# Changes to a minibinder against dihydrolipoamide dehydrogenase

The target was dihydrolipoamide dehydrogenase from Bacteroidota, possibly a single domain of it.

Target sequence: MQKINALLSLILVLVISSCEGPAGPPGPPGFDGVDGLDGLDGVNILGQVYDITGDFTPGNDYSLFSEFAVDAPSVEVFETDVVLVYILWDQLDDPDGGAPIDLWRLLPQTRLLDQGILQYNYDHTFLDVSIFMEADFDLGTLPPADTDNQTFRIAILPADGVSQAGIDVADMQAVLDYMNVQAADIPVVSPK

Starting binder: DEPERFERRVEAFLAGVDGKSFEEVVAGYRAFLPFLRRNPEYRALRPLRERFRAVLRRREARR

Folding the sequences together gives this model.
Amino acid sequence: MQKINALLSLILVLVISSCEGPAGPPGPPGFDGVDGLDGLDGVNILGQVYDITGDFTPGNDYSLFSEFAVDAPSVEVFETDVVLVYILWDQLDDPDGGAPIDLWRLLPQTRLLDQGILQYNYDHTFLDVSIFMEADFDLGTLPPADTDNQTFRIAILPADGVSQAGIDVADMQAVLDYMNVQAADIPVVSPK
Amino acid sequence: DEPERFERRVEAFLAGVDGKSFEEVVAGYRAFLPFLRRNPEYRALRPLRERFRAVLRRREARR
Repeated sequence: MQKINALLSLILVLVISSCEGPAGPPGPPGFDGVDGLDGLDGVNILGQVYDITGDFTPGNDYSLFSEFAVDAPSVEVFETDVVLVYILWDQLDDPDGGAPIDLWRLLPQTRLLDQGILQYNYDHTFLDVSIFMEADFDLGTLPPADTDNQTFRIAILPADGVSQAGIDVADMQAVLDYMNVQAADIPVVSPK
Repeated sequence: DEPERFERRVEAFLAGVDGKSFEEVVAGYRAFLPFLRRNPEYRALRPLRERFRAVLRRREARR
């Protein structure tokens, strides 16, 4: 009696899970109700922040590549999300002897060099982000200070939230505060 | 070799991309990325990644 009921239940589950056609856009993944390990009580910040550090080389075409499913897996990224990239522009000495003060700037950023004009820029899909250099001169002439150990902070958040909150996205701290993210908790990953 | 066979499949997929739905292009790209990640020495695959990304961005803008 119980085995017959279990078999019928199994058959019904298999029928229900039959795939329809592939038509239609991908539905938004479930943002609702997903609690991270470090989620705050009663606050559902549906975004992700992470850092990448890497070298721009001829071998990677002077670009750093990041897949959200690998580097930021805790939350699904939607087509309508905003992707912001900040570059660690400088680290200043703390006059009071504390930890260095990080200076972040929103991409794109331009350096005026003796060789010409260098730009750090990015583009993205809802699946990835590419951070790259462009210049009006040969990138192979750049010193290591401009190409090596360059750090970027990637913030992914709902566009509606940014617009309604009136956030100045050039102000990274305002974005982090909105997302309820502490800088010390931001993970660092290697680009691909 | 397996990477060269995979490269030809990706090229064929992209050649027919105008006849594919946005969801089909997304699914193709999601299948492509793990292979590229596991085969970083296959630099010939990077231009194909950029072609995929260009298609996705173009179709996203039209939606």

All structures and binding effects described here were computed, and none was measured.

1. The first candidate carried R37K, and predicted binding was reduced relative to the starting design. Arg37, in the binder's second helix, had formed a salt bridge with target Glu67 and rested against target Val70. With lysine, the binder could not be placed reliably on the target. Lysine keeps the positive charge, so arginine's longer reach or its broad guanidinium group probably mattered here. The starting design remained the baseline.

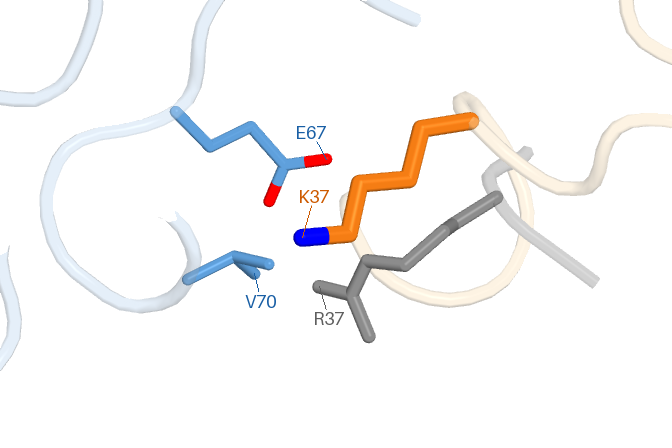
R37K near target Glu67 and Val70, with the variant overlaid on the earlier pose, the old side chain gray, the new one orange and target residues blue. Only one of the repeated predictions is pictured each time, with dashes for its possible hydrogen bonds; the text follows the consensus of the predictions, so the two can differ.

2. With L48Q, in the binder's third helix, computed binding went up. Neither leucine nor glutamine held a lasting contact with the target. Elsewhere, binder Arg9 came to rest against target Leu12, while binder Arg43 lost its packing and backbone hydrogen bond with target Gly59. These contacts do not readily explain the gain, which may have been indirect. This candidate became the baseline.

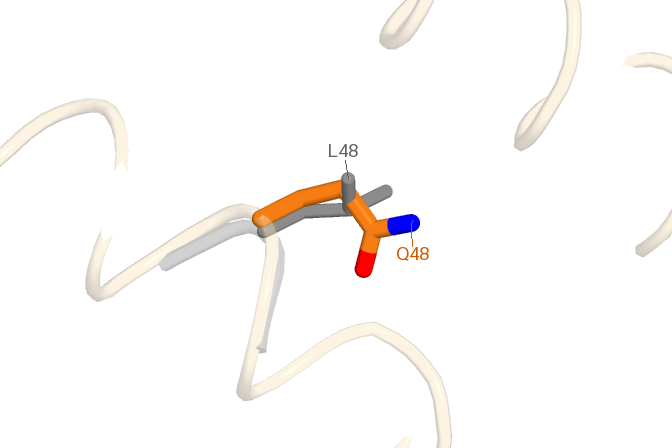
L48Q, with the old binder overlaid on the new pose and no target residue near enough to draw.

3. N39Y sharply reduced predicted binding. Asn39, in a binder loop, had only grazed target Ile4 and Leu7, and the tyrosine candidate gave no dependable model of the complex. Such light contacts hardly account for the loss. Asparagine often stabilizes turns by hydrogen bonding to nearby backbone, and a bulky ring may have upset the loop. The change was dropped.

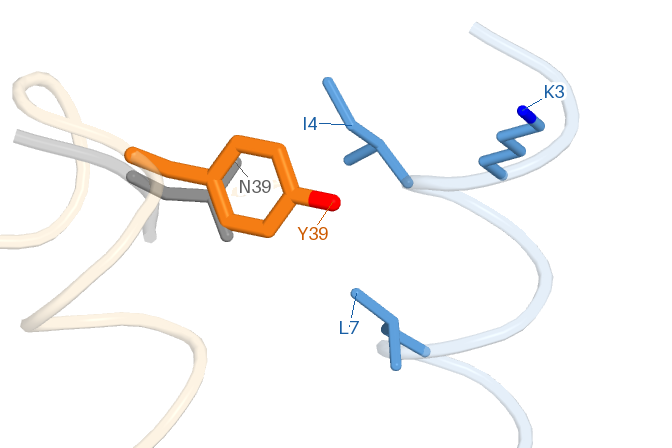
N39Y with target Lys3, Ile4 and Leu7, the variant superimposed on the earlier pose.

4. Computed binding went down steeply with E23W. Glu23, in the binder's second helix, had made no persistent contact with the target, and with tryptophan the binder's placement became uncertain. No lost contact at this position explains the result. One possibility is that the large ring crowded the edge of the interface, since the adjacent binder residue, Phe22, lay against the target. Glu23 was kept.

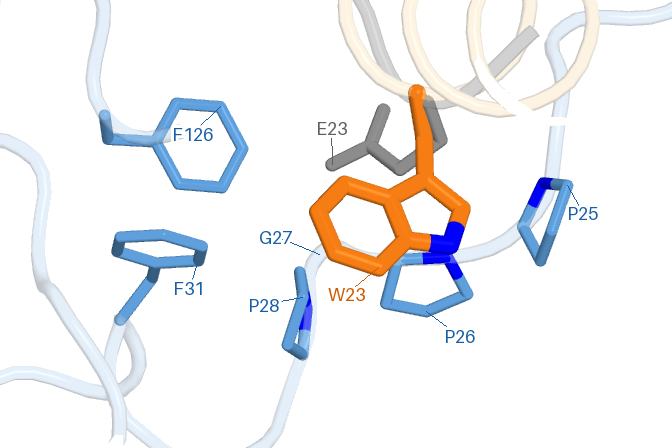
E23W with target Pro25, Pro26, Gly27, Pro28, Phe31 and Phe126, the variant superimposed on the earlier pose.

5. The next candidate combined F22A and E60R, and predicted binding was greatly reduced. In the baseline, binder Phe22 lay against target Glu79 and Phe126. Binder Glu60, in the third helix, touched target Glu79 and Thr125 and hydrogen bonded to the backbone of target Phe126. The candidate had no reliable binding position. Alanine removed an aromatic surface, and arginine reversed a charge and added length, so either could have disturbed the grip on the Phe126 loop. Neither change was retained.

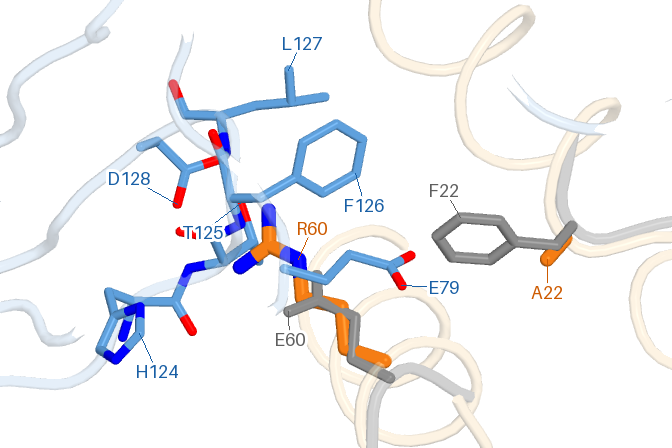
E60R and F22A with target Glu79, His124, Thr125, Phe126, Leu127 and Asp128, the variant overlaid on the earlier pose.

6. F32T brought a large reduction in predicted binding. Phe32, in the binder's second helix, had merely brushed target Ile11, and threonine made no regular contact. Binder Arg63 also stopped packing against target Glu79. These losses seem small for the outcome. The phenylalanine may have supported the binder's own fold, a job poorly suited to a small, beta-branched residue with a weak preference for helices. The baseline stood.

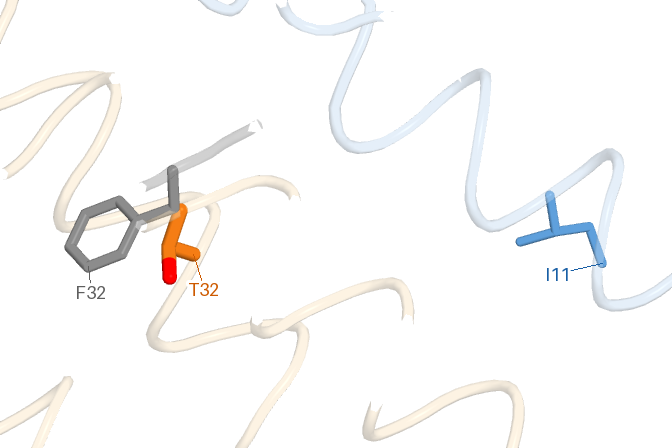
F32T beside target Ile11.

7. When E23P was tried, computed binding went down. Proline touched target Glu20, where the glutamate had had no stable partner. Farther away, binder Glu60 sat close to the like-charged target Glu79, and binder Arg63 lost its packing against that same residue. Repulsion may have outweighed the new contact, or proline's rigid backbone may have altered the start of the second helix. The change was set aside.

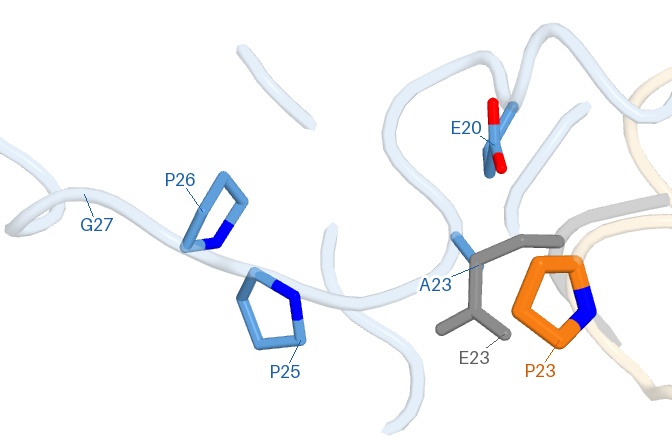
E23P with target Glu20, Ala23, Pro25, Pro26 and Gly27.

8. R43P and L56I were made together, and predicted binding was improved. Arg43, in a binder loop, had by now only skimmed target Gly59, and proline made no sustained contact. In the third helix, Leu56 had packed against target Thr125, whereas Ile56 met both Thr125 and Phe126. The binder shifted on the target, its Arg37 added packing against target Glu67, and its Arg9 left target Leu12. Isoleucine may have fitted the target loop better, and proline may have stiffened the binder, but their effects could not be separated. Both joined L48Q in the baseline.

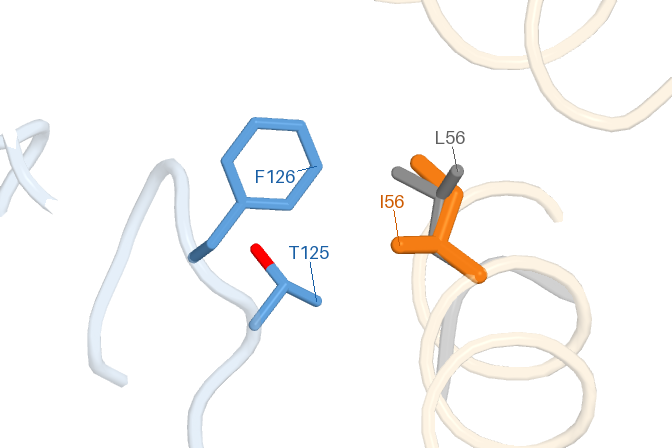
L56I with target Thr125 and Phe126, the old binder overlaid on the new pose.

9. For the pair I56V and E60D, computed binding went down by a wide margin. Binder Ile56 and Glu60 had both rested on target Thr125 and Phe126, with Glu60 also hydrogen bonding to the Phe126 backbone. The candidate yielded no trustworthy arrangement of the two proteins. Each change shortened a side chain by one carbon while preserving its chemistry, which suggests that reach mattered at one or both positions. Both were discarded.

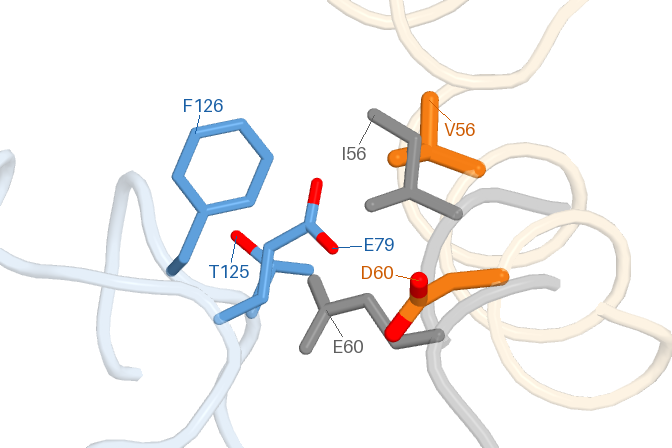
E60D and I56V with target Glu79, Thr125 and Phe126, the variant superimposed on the earlier pose.

10. Predicted binding was reduced by R57W. Arg57, in the binder's third helix, had lain along target Asp123, His124 and Thr125 and formed a salt bridge with Asp123. Tryptophan only lightly touched His124 and Thr125. The binder also moved, and its Arg30 lost contact with target Leu127. A rigid, neutral ring was apparently a poor replacement for a flexible chain ending in a positive charge. Arg57 stayed.

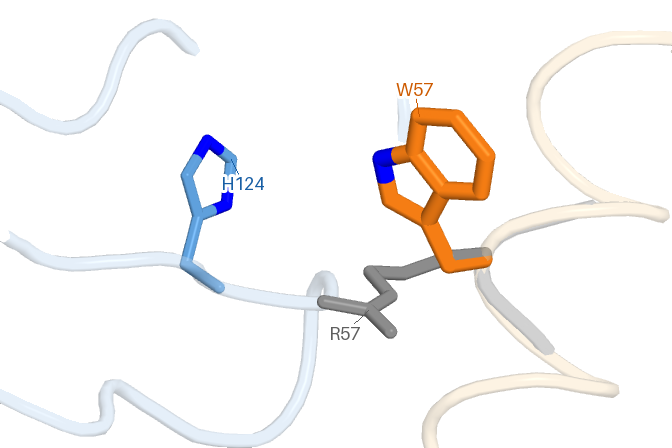
R57W beside target His124, with the old binder overlaid on the new pose.

11. R46I left predicted binding essentially unchanged. Arg46, in the binder's third helix, had hydrogen bonded to the backbone of target Gly59, packed against Asn60 and formed a salt bridge with Asp61. Isoleucine kept only the Asn60 contact. As the binder shifted, its Glu50 approached the like-charged target Asp123 and its Glu60 packed against target Glu79. The lost polar bonds may have been worth little, as is common where water competes for them. The baseline kept Arg46.

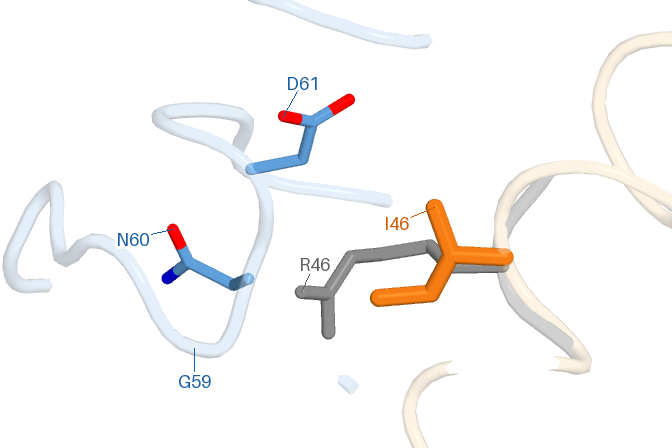
R46I with target Gly59, Asn60 and Asp61, the old binder superimposed on the new pose.

12. With R37L, computed binding went down heavily. Binder Arg37 had packed against target Glu67 and Val70 while pairing its charge with Glu67, and the leucine candidate could not be positioned with confidence. Leucine offers a hydrophobic surface but cannot form the salt bridge. Together with the lysine result, this suggested that the site needed arginine's shape as well as its charge. The change was not adopted.

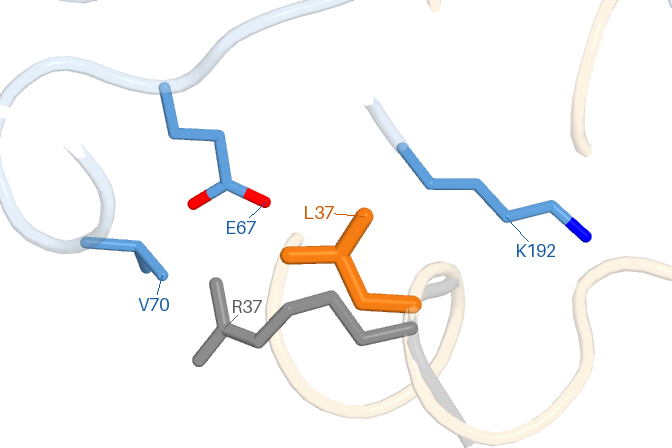
R37L with target Glu67, Val70 and Lys192, the variant overlaid on the earlier pose.

13. A candidate with R49T and R57H, both in the binder's third helix, showed strongly reduced predicted binding. Arg49 had lain against target Phe65, and Arg57 had spanned target Asp123 to Thr125, with a salt bridge to Asp123. No credible binding position emerged. Threonine may have been too short to reach Phe65, and histidine, mostly uncharged at neutral pH, would pair weakly with an aspartate. The share of each change was unknown, and both arginines were kept.

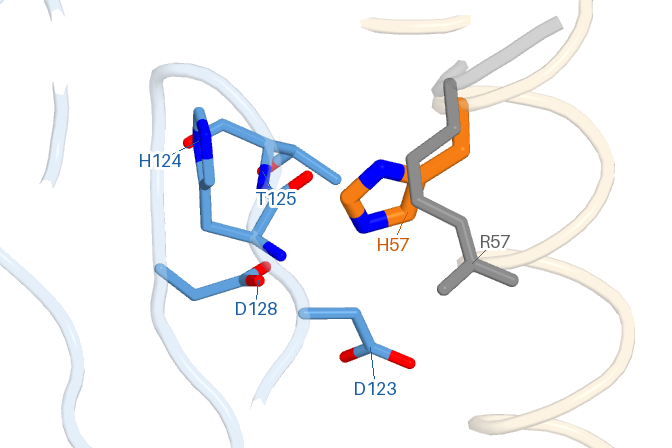
R57H with target Asp123, His124, Thr125 and Asp128, the variant superimposed on the earlier pose.

14. Combining A31N with R37K made computed binding go down markedly. Ala31, in the binder's second helix, had no consistent target contact, while Arg37 engaged target Glu67 and Val70. The modelled placement was again unreliable. R37K had already been unfavorable alone, and asparagine, which favors helices less than alanine, may have added to the cost. The baseline had changed since candidate 1, however, so the larger loss could not be assigned to A31N. Neither change was carried forward.

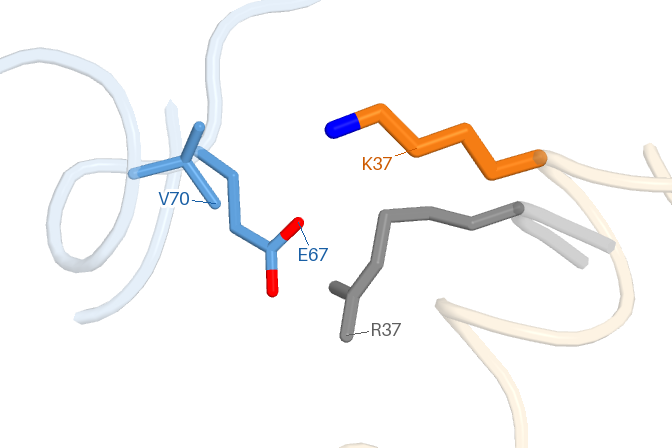
R37K beside target Glu67 and Val70.

15. E60Q improved predicted binding. Like the glutamate before it, binder Gln60 packed against target Thr125 and Phe126 and hydrogen bonded to the Phe126 backbone, although the binder's overall position shifted. The retained contacts alone do not explain the gain. Glutamine preserves the length while removing a negative charge, which plausibly eased repulsion from an acidic surface that includes target Glu79. Its amide can also donate a hydrogen bond. This candidate became the baseline.

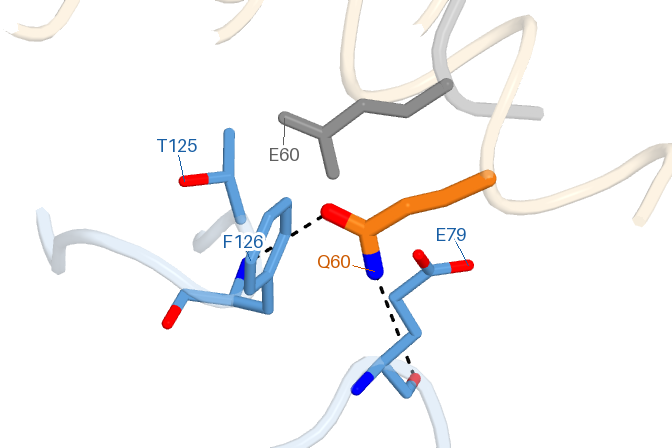
E60Q with target Glu79, Thr125 and Phe126.

16. After E41D, predicted binding was about the same. Neither glutamate nor aspartate at this binder loop position kept up a contact with the target, though the binder settled somewhat differently. Shortening a side chain that had no target partner, while keeping its charge, seemed to matter little. Glu41 was retained.

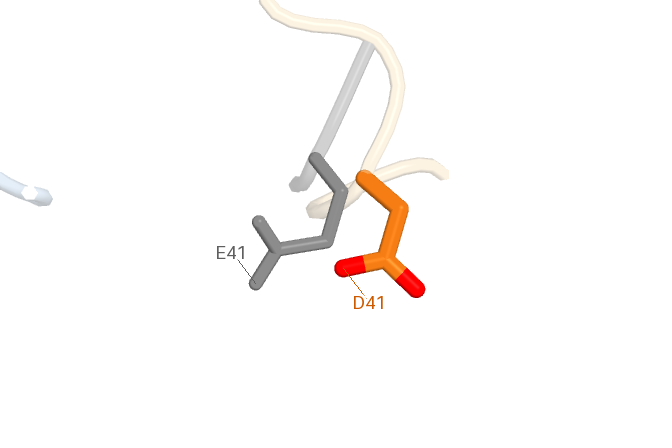
E41D, with the old binder superimposed on the new pose and no target residue close enough to show.

17. Computed binding went down with R57K. Binder Lys57 preserved the salt bridge to target Asp123 and the packing against His124, but lost arginine's packing against Asp123 and Thr125, and the binder shifted. Charge alone therefore seemed insufficient. In keeping with the tryptophan result, the site appeared to favor a side chain that could both pair with the aspartate and lie along the neighboring residues. The baseline kept Arg57.

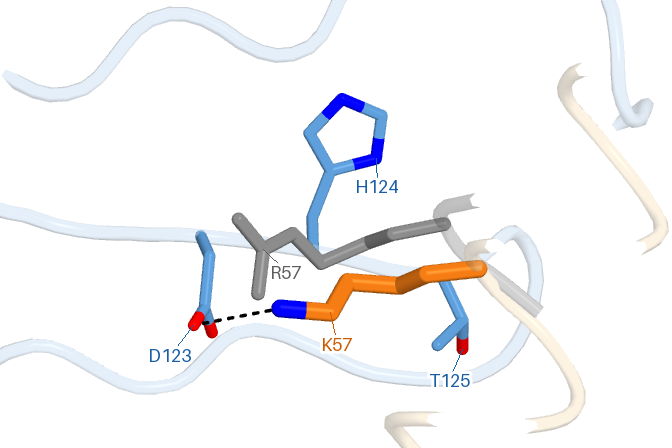
R57K with target Asp123, His124 and Thr125.

The best design was candidate 15, which carried R43P, L48Q, L56I and E60Q. Its predicted binding was greatly improved over the starting design, and its interface was modelled with confidence.

Final binder: DEPERFERRVEAFLAGVDGKSFEEVVAGYRAFLPFLRRNPEYPALRPQRERFRAVIRRRQARR

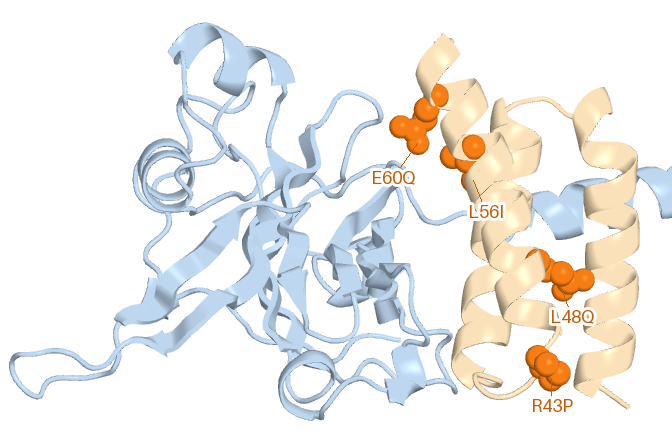
The whole final complex, with the target pale blue, the binder pale orange and the side chains that differ from the start shown as orange spheres.

The predictions favored a binder whose second and third helices covered the target stretch from Asp123 to Asp128 and the strand bearing Phe65 and Glu67. Around target Phe126, the best design placed hydrophobic side chains at binder positions 22, 26 and 56, with Ile56 also touching Thr125. Binder position 60 did best with glutamine, neutral and long enough to hydrogen bond to the Phe126 backbone. Binder Tyr29 and Arg30 covered target Leu127, with Tyr29 hydrogen bonding to Asp128, and binder Leu33 and Arg49 lay against target Phe65. Most of these packing positions were never changed alone, so their roles were inferred from the models.

The target's acidic residues were best met by arginines that also packed against the surface. The evidence was clearest for binder Arg37 at target Glu67 and binder Arg57 at target Asp123, where even lysine reduced predicted binding. Binder Arg53 paired with target Asp123 and Asp128, and binder Arg63 with target Glu79, though neither was varied. Binder Arg46 could give way to isoleucine with little computed effect.

The predictions disfavored replacing Arg37 or Arg57, shortening positions 56 and 60 together, and keeping a negative charge at position 60. They also argued against tryptophan or proline at binder position 23, threonine at 32 and tyrosine at 39, even though the original residues there made little or no contact with the target.